# A nanobody against a streptococcal bacteriocin immunity protein

Target, a bacteriocin immunity protein from Streptococcus: MNKECHSLYRQIQLSYGNAGIRENEELSQMLLTASNQLIRSENVSLVAARLNRQLDLYLASHALKLPQAMLVLKQKLQVEAQNYRVAKVPSVMLTLFGFGKK

Starting binder, a 125-residue nanobody (VHH): QVQLVESGGGSVQAGGSLRLSCAASGSFSSVYAMGWFRQAPGKEREGVAALIKVTGSTYYANSVKGRFTVSLDNAKNTVYLQMNSLKPEDTALYYCAAHAFVDDSGGDVKIKKYWGQGTQVTVSA

Co-folded model of the target and the binder:
């Protein structure tokens, strides 16, 4: 893996090291899937964009709550995802903020 | 916990400019988004501009694109709205808002939205 992939991979591992995350089937499965995608593709911005969207949807479906151990990863995903060329997709977080017609 | 204080509102003639400021205090490190909303008399509150703190990405309502600019000074914990080429239709009470992750319970955080008290902008023909 290149250095950017190692950096994201390490942050995913740090979050997964939290017992509360490992016991959360939904979050732990997201992290495992993202780790495998990093190893196979080395496409940091795509994997970050996908995982970031999954966490946004998790927030939307869980009363806007997230385990604290995921917070640093969430912030890193936002930075890494901004380089994803195809992803000018409106953020779920902007919709939750109140920026979205519908 | 975040407190927001707006300033910089006032009266200006059409074509003029104003700069709004929103000073944030409290747990600013937990803020992930800030922005500006406005409400004209008899209308619903609408989003004007937003900024994602970590990336600096900005978003604008179509009605203000090219005329308004949102920016952040992290050193001062202050978000700005530069409003140029103002129109009478921009007359409204302008609110600063923030989304932040706050402690909830038992190792969780939750998203909470904070509002300022608002600052009036009046644009005369």
């Amino acid at each position: 893996m290149n250095k950017e992939c190692h950096s994201l991979y390490r942050q995913i591992q740090l979050s997964y090291g939290n017992a509360g995350i490992r016991e959360n089937e939904e979050l732990s499965q997201m992290l495992l899937t993202a780790s495998n995608q990093l190893i196979r593709s080395e496409n940091v911005s795509l994997v970050a964009a996908r995982l970031n969207r999954q966490l946004d949807l998790y927030l939307a479906s869980h009363a806007l709550k997230l385990p604290q151990a995921m917070l640093v990863l969430k912030q890193k995903l936002q930075v890494e995802a901004q380089n994803y060329r195809v992803a000018k997709v409106p953020s779920v977080m902007l919709t939750l903020f109140g920026f979205g017609k519908k | 916990q975040v407190q927001l204080v707006e300033s910089g509102g006032g009266s200006v003639q059409a074509g003029g400019s104003l700069r709004l400021s929103c000073a944030a205090s409290g747990s600013f490190s937990s803020v992930y988004a800030m922005g500006w909303f406005r409400q004209a008399p008899g209308k619903e509150r609408e989003g004007v501009a937003a900024l994602i703190k970590v990336t600096g990405s900005t978003y604008y309502a179509n009605s203000v694109k090219g005329r308004f600019t949102v920016s952040l000074d992290n050193a001062k914990n202050t978000v700005y709205l530069q409003m140029n080429s103002l129109k009478p239709e921009d007359t409204a009470l302008y609110y600063c808002a923030a989304h932040a992750f706050v402690d909830d319970s038992g190792g969780d955080v939750k998203i909470k939205k904070y509002w300022g008290q608002g600052t009036q902008v009046t644009v005369s023909a």

The site combined a hydrophobic stretch of the target (V92 to F99), a helix bearing Q78 and Q82, and a short strand (K65 to P67) with which the binder's CDR3 paired. Residues are numbered sequentially along each chain, without an antibody scheme. All structures and outcomes here come from computation, not from binding experiments. Each variant was compared with the baseline, the best design up to that point.

## The CDR3 strand

The first variant combined A97->M and K110->W in the binder's CDR3, where A97 had packed against target F97 and K110 against target K65. The pair was predicted to weaken binding greatly, and no reliable complex emerged. Either larger side chain may have crowded the interface, but their effects could not be separated.

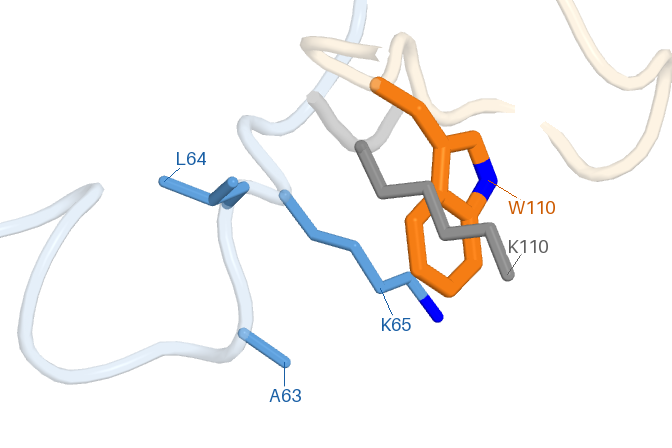
K110->W beside target A63, L64 and K65, with the old side chain gray, the new one orange and target residues blue. Here and below, any dashes link polar atoms that lie close in one sampled model; the description keeps to bonds found in a majority of the models.

V109->I changed a binder residue that shared a backbone hydrogen bond with target L66 and lay against L66 and Q68. The predicted loss was large, again without a trustworthy binding mode. One added carbon may be too much where the backbones pair closely.

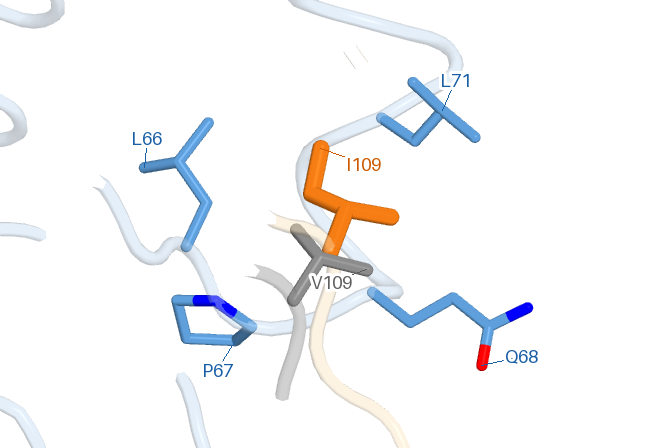
V109->I with target L66, P67, Q68 and L71.

Y59->D in CDR2 came with I111->V in CDR3. Binder Y59 had touched target L94, while I111 had touched target L59, L64 and M93 and bonded to the L64 backbone. This variant was predicted to bind more weakly, and its placement was uncertain. Both mutations removed hydrophobic surface, so either could be responsible.

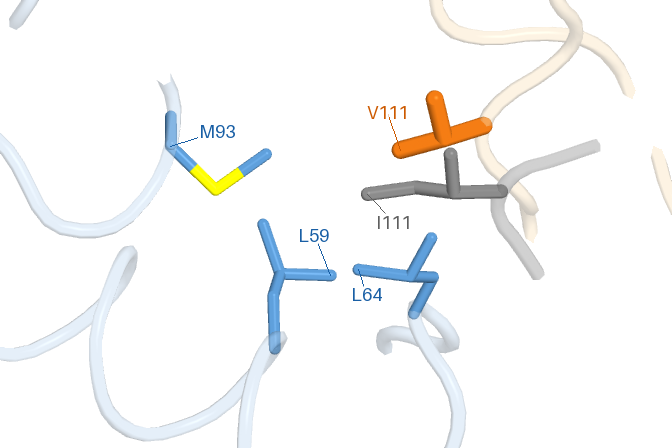
I111->V near target L59, L64 and M93.

I111->L replaced the same isoleucine, this time alone. It was predicted to strengthen binding and became the baseline. Leucine kept the backbone bond to target L64 but showed none of isoleucine's steady packing. Elsewhere, binder Y32 reached target Q78 and Y59 reached target F99, while A97 left target F97. The binder may have settled differently, though the contacts do not clearly explain the gain.

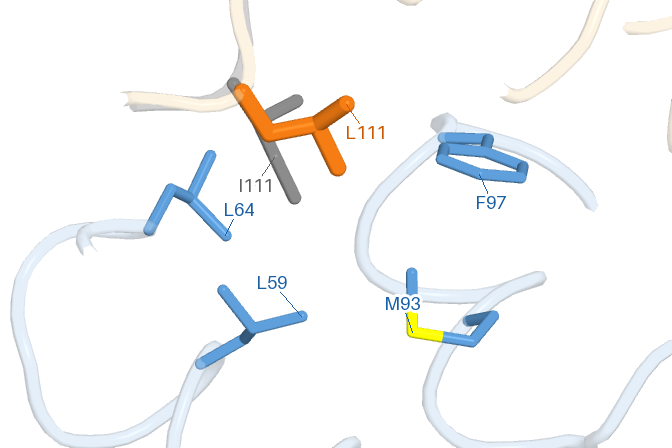
I111->L among target L59, L64, M93 and F97.

## The hydrophobic patch and its borders

T55->D in CDR2 was paired with G106->S in CDR3. T55 had rested on target Q78 and Q82, and G106 had no lasting contact. Predicted binding was essentially unchanged, so neither was kept. Aspartate hydrogen-bonded to Q78 but lost Q82, possibly an even trade, and serine stayed off the target.

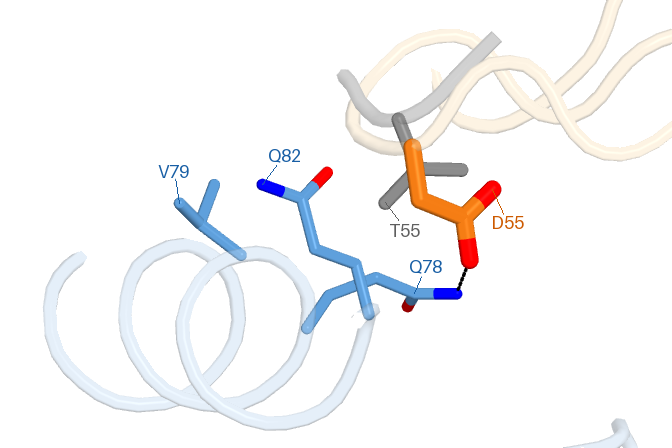
T55->D facing target Q78, V79 and Q82.

H99->Y altered a CDR3 residue that sat against target F97. The variant was predicted to bind more tightly and was carried forward. Tyrosine packed on both L96 and F97 and hydrogen-bonded to the L96 backbone. Binder Y32 also gained target V92 and L96, and A33 moved from F97 to M93. The larger, more hydrophobic ring probably covered this nonpolar patch better.

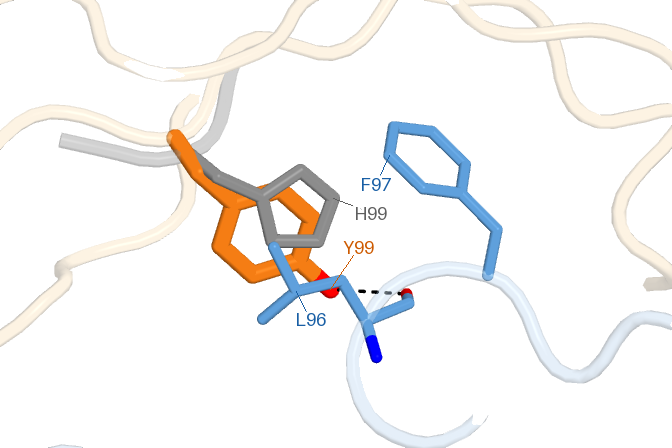
H99->Y next to target L96 and F97.

D108->S removed a charged CDR3 side chain that had leaned on target L66. It made no appreciable difference to predicted binding and was not adopted. Serine only grazed L66, P67 and Q68, suggesting that the aspartate's contact contributed little.

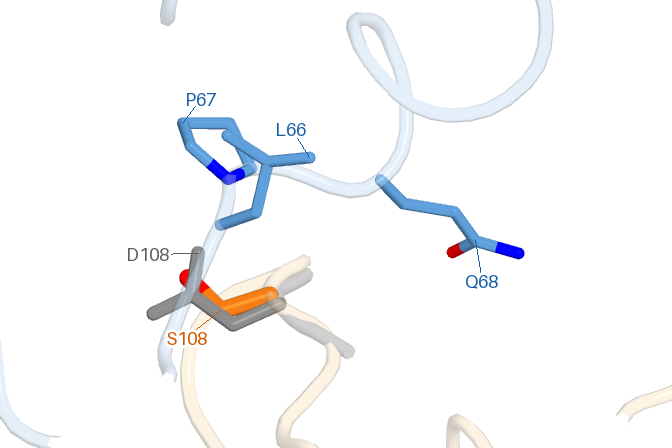
D108->S alongside target L66, P67 and Q68.

In CDR1, Y32->I replaced a ring that spanned target Q78, V92 and L96. A large predicted loss followed. Isoleucine touched only M93, and the surrounding contacts shifted, with binder Y59 losing target V89 and P90. A short, branched side chain probably could not fill the space that a flat aromatic ring had occupied.

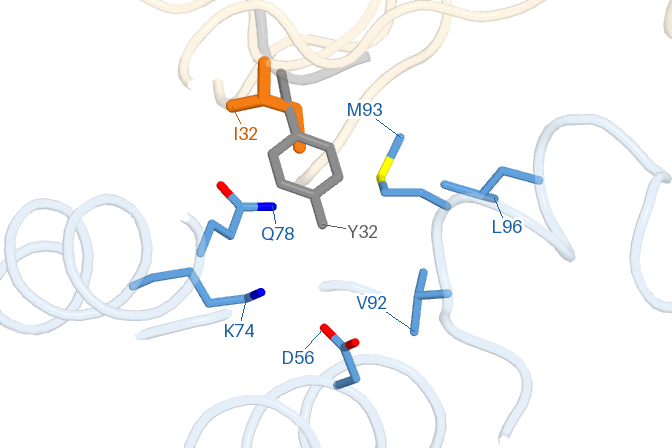
Y32->I with target Q78, V92, M93 and L96.

G35->F added a ring to CDR1 where glycine had scarcely met target F97. It was predicted to weaken binding. The phenylalanine did pack on target L94, F97 and F99, but binder Y32 lost V92 and L96 and moved to M93 and F97. The added bulk seems to have displaced a better arrangement.

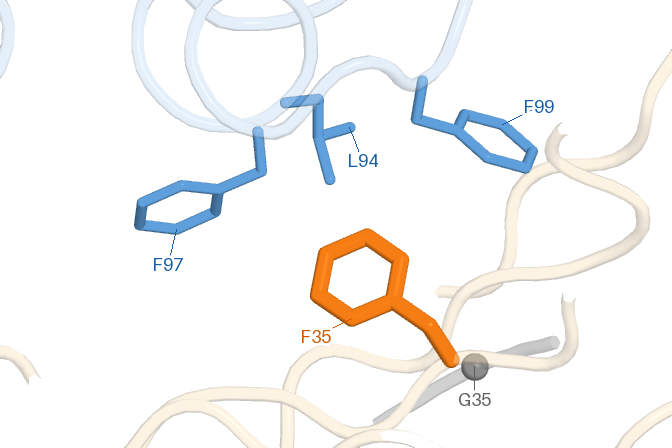
G35->F against target L94, F97 and F99.

## CDR2 and the neighbouring loops

T55->A was combined with F101->L in CDR3. In this baseline T55 touched target Q78, and F101 bridged target L59 and L71. The variant was predicted to bind much more weakly. Alanine kept Q78 and made a hydrogen bond to Q82 through its backbone, whereas leucine reached only L71. Losing target L59 is a plausible cause, but neither mutation was tested alone.

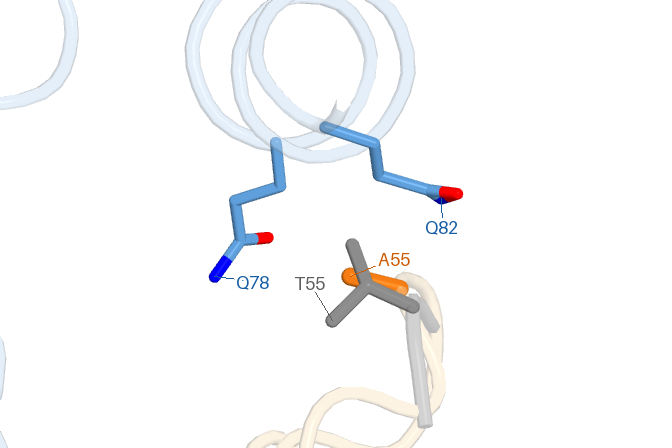
T55->A beside target Q78 and Q82.

I52->V shortened a CDR2 side chain in contact with target M93. Predicted binding stayed about level, and the baseline stood. Valine still reached M93, so the extra carbon appeared dispensable.

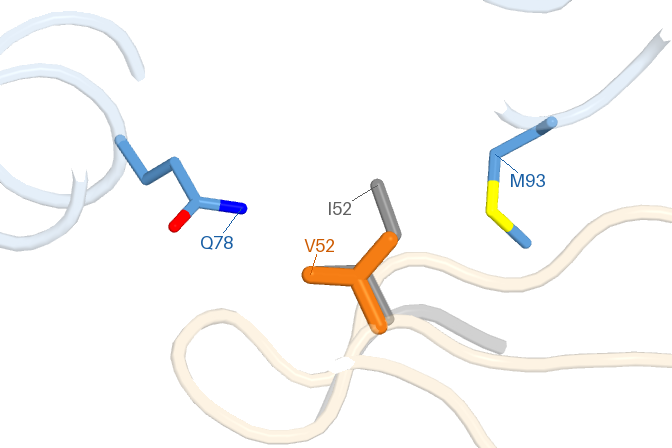
I52->V near target Q78 and M93.

Y59->I replaced the binder tyrosine that now lay across target V89, P90, M93 and F99. The result was a predicted loss. Isoleucine held V89 and F99 but missed P90 and M93, and binder A50 lost target F99. Although I52 picked up P90, hydrophobicity without the ring's breadth was apparently insufficient.

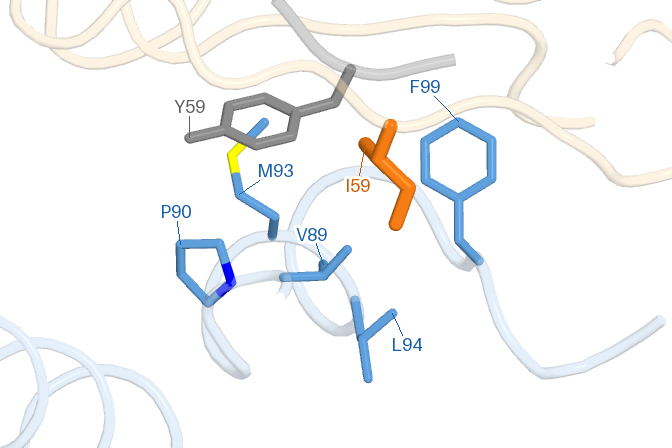
Y59->I with target V89, P90, M93 and F99.

L51->M in CDR2 accompanied D108->R in CDR3. L51 had only brushed target M93, and D108 had packed on target L66. The prediction was roughly neutral, and both were dropped. Methionine remained marginal, while arginine kept L66 but brought its positive charge near target K65. Position 108 thus seemed fairly indifferent to charge.

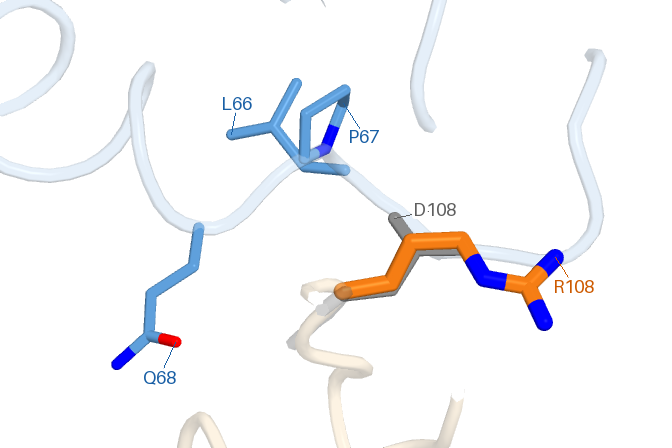
D108->R by target L66, P67 and Q68.

L51->M appeared again, now with Y99->F, which removed the hydroxyl from the binder tyrosine that hydrogen-bonded to target L96. Predicted binding was again about the same, leaving the baseline in place. Phenylalanine lost that bond but kept its packing on L96 and F97, and M51 still hardly met the target. The ring therefore probably mattered more than the hydroxyl, although a new hydrogen bond from binder Y32 to target Q78 may have compensated.

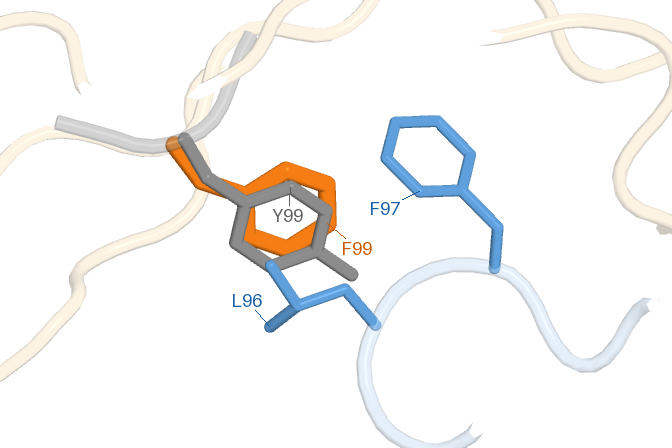
Y99->F against target L96 and F97.

Y59->S put a small polar residue in place of the ring covering target V89, P90, M93 and F99. This variant was predicted to bind more weakly. Serine retained only F99, and binder A33 lost target M93. As with isoleucine, reduced coverage of this nonpolar surface is the likely reason.

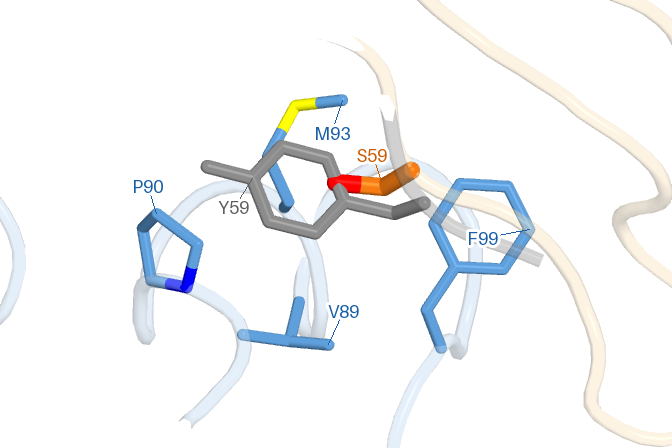
Y59->S facing target V89, P90, M93 and F99.

## Around the target's Q78 helix

Y32->F in CDR1 was paired with S57->R in CDR2. Y32 had touched target Q78, V92 and L96, while S57 had no stable contact. Together they gave a predicted gain, and both entered the baseline. Phenylalanine kept V92 and L96 but gave up Q78, and arginine lightly approached target Q82, Y84 and V86. A less polar ring or a longer reach could have helped, but the contacts do not settle which.

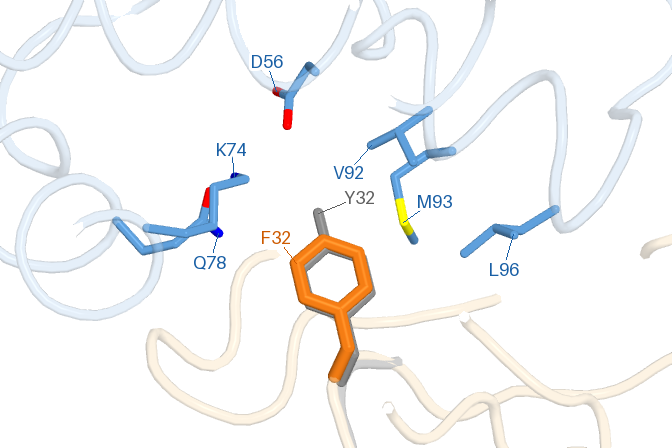
Y32->F among target Q78, V92, M93 and L96.

V54->L in CDR2 came with D103->S in CDR3. V54 had packed on target Q78, and D103 had just skimmed target Q68. The variant was predicted to bind more tightly, and both mutations were kept. Leucine extended along the helix to touch Q75, Q78 and V79, while serine made no steady contact. Broader packing is a reasonable explanation, though removing the aspartate's charge may also have contributed.

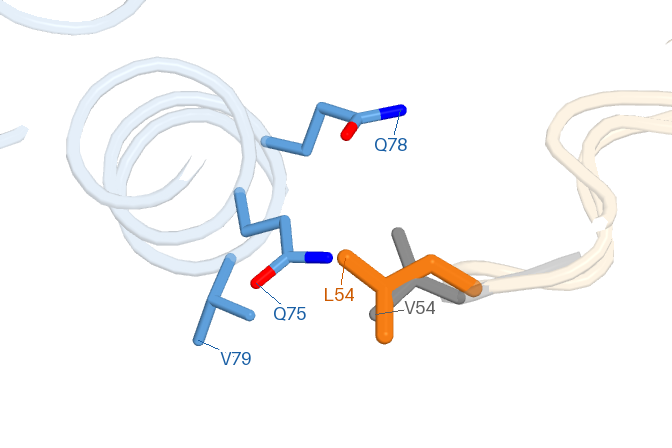
V54->L along target Q75, Q78 and V79.

## The complete interface

That last variant was the best overall, carrying Y32->F, V54->L, S57->R, H99->Y, D103->S and I111->L. It was predicted to bind far more tightly than the starting design, with a confidently modelled interface.

Final sequence: QVQLVESGGGSVQAGGSLRLSCAASGSFSSVFAMGWFRQAPGKEREGVAALIKLTGRTYYANSVKGRFTVSLDNAKNTVYLQMNSLKPEDTALYYCAAYAFVSDSGGDVKLKKYWGQGTQVTVSA

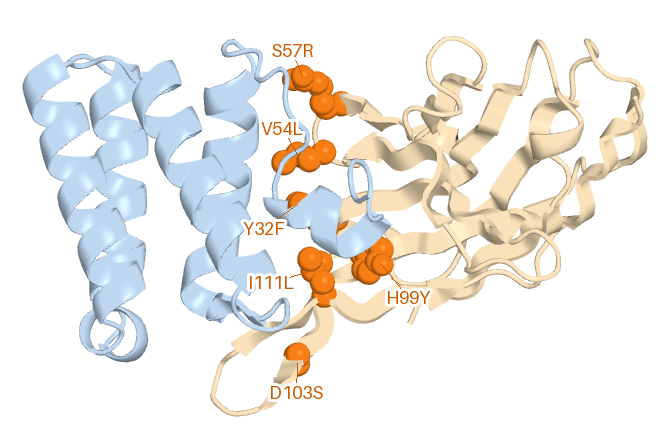
The whole final complex, with the target pale blue, the binder pale orange and side chains that differ from the start as orange spheres.

The predictions favored aromatic rings over the target's hydrophobic patch: binder position 32 against V92 and L96, position 99 against L96 and F97, and tyrosine 59 across V89, P90, M93 and F99. Phenylalanine or tyrosine served at 32 and 99. Binder F101, spanning target L59 and L71, also looked worth preserving, though it was never changed alone.

Along the target's strand, they favored valine at binder 109 and leucine at 111, with CDR3 backbone bonds to target L64, L66 and Q68. The salt bridge from binder D104 to target K65 was present in both the starting and final designs. The best design also placed L54 along the Q78 helix and R57 in a hydrogen bond to the target V86 backbone, although each arrived with a second mutation. Binder positions 51, 52 and 108 tolerated the changes tried.

The predictions argued against replacing the rings at binder 32 or 59 with smaller side chains, and against adding bulk at G35 or V109, even where that bulk made new contacts.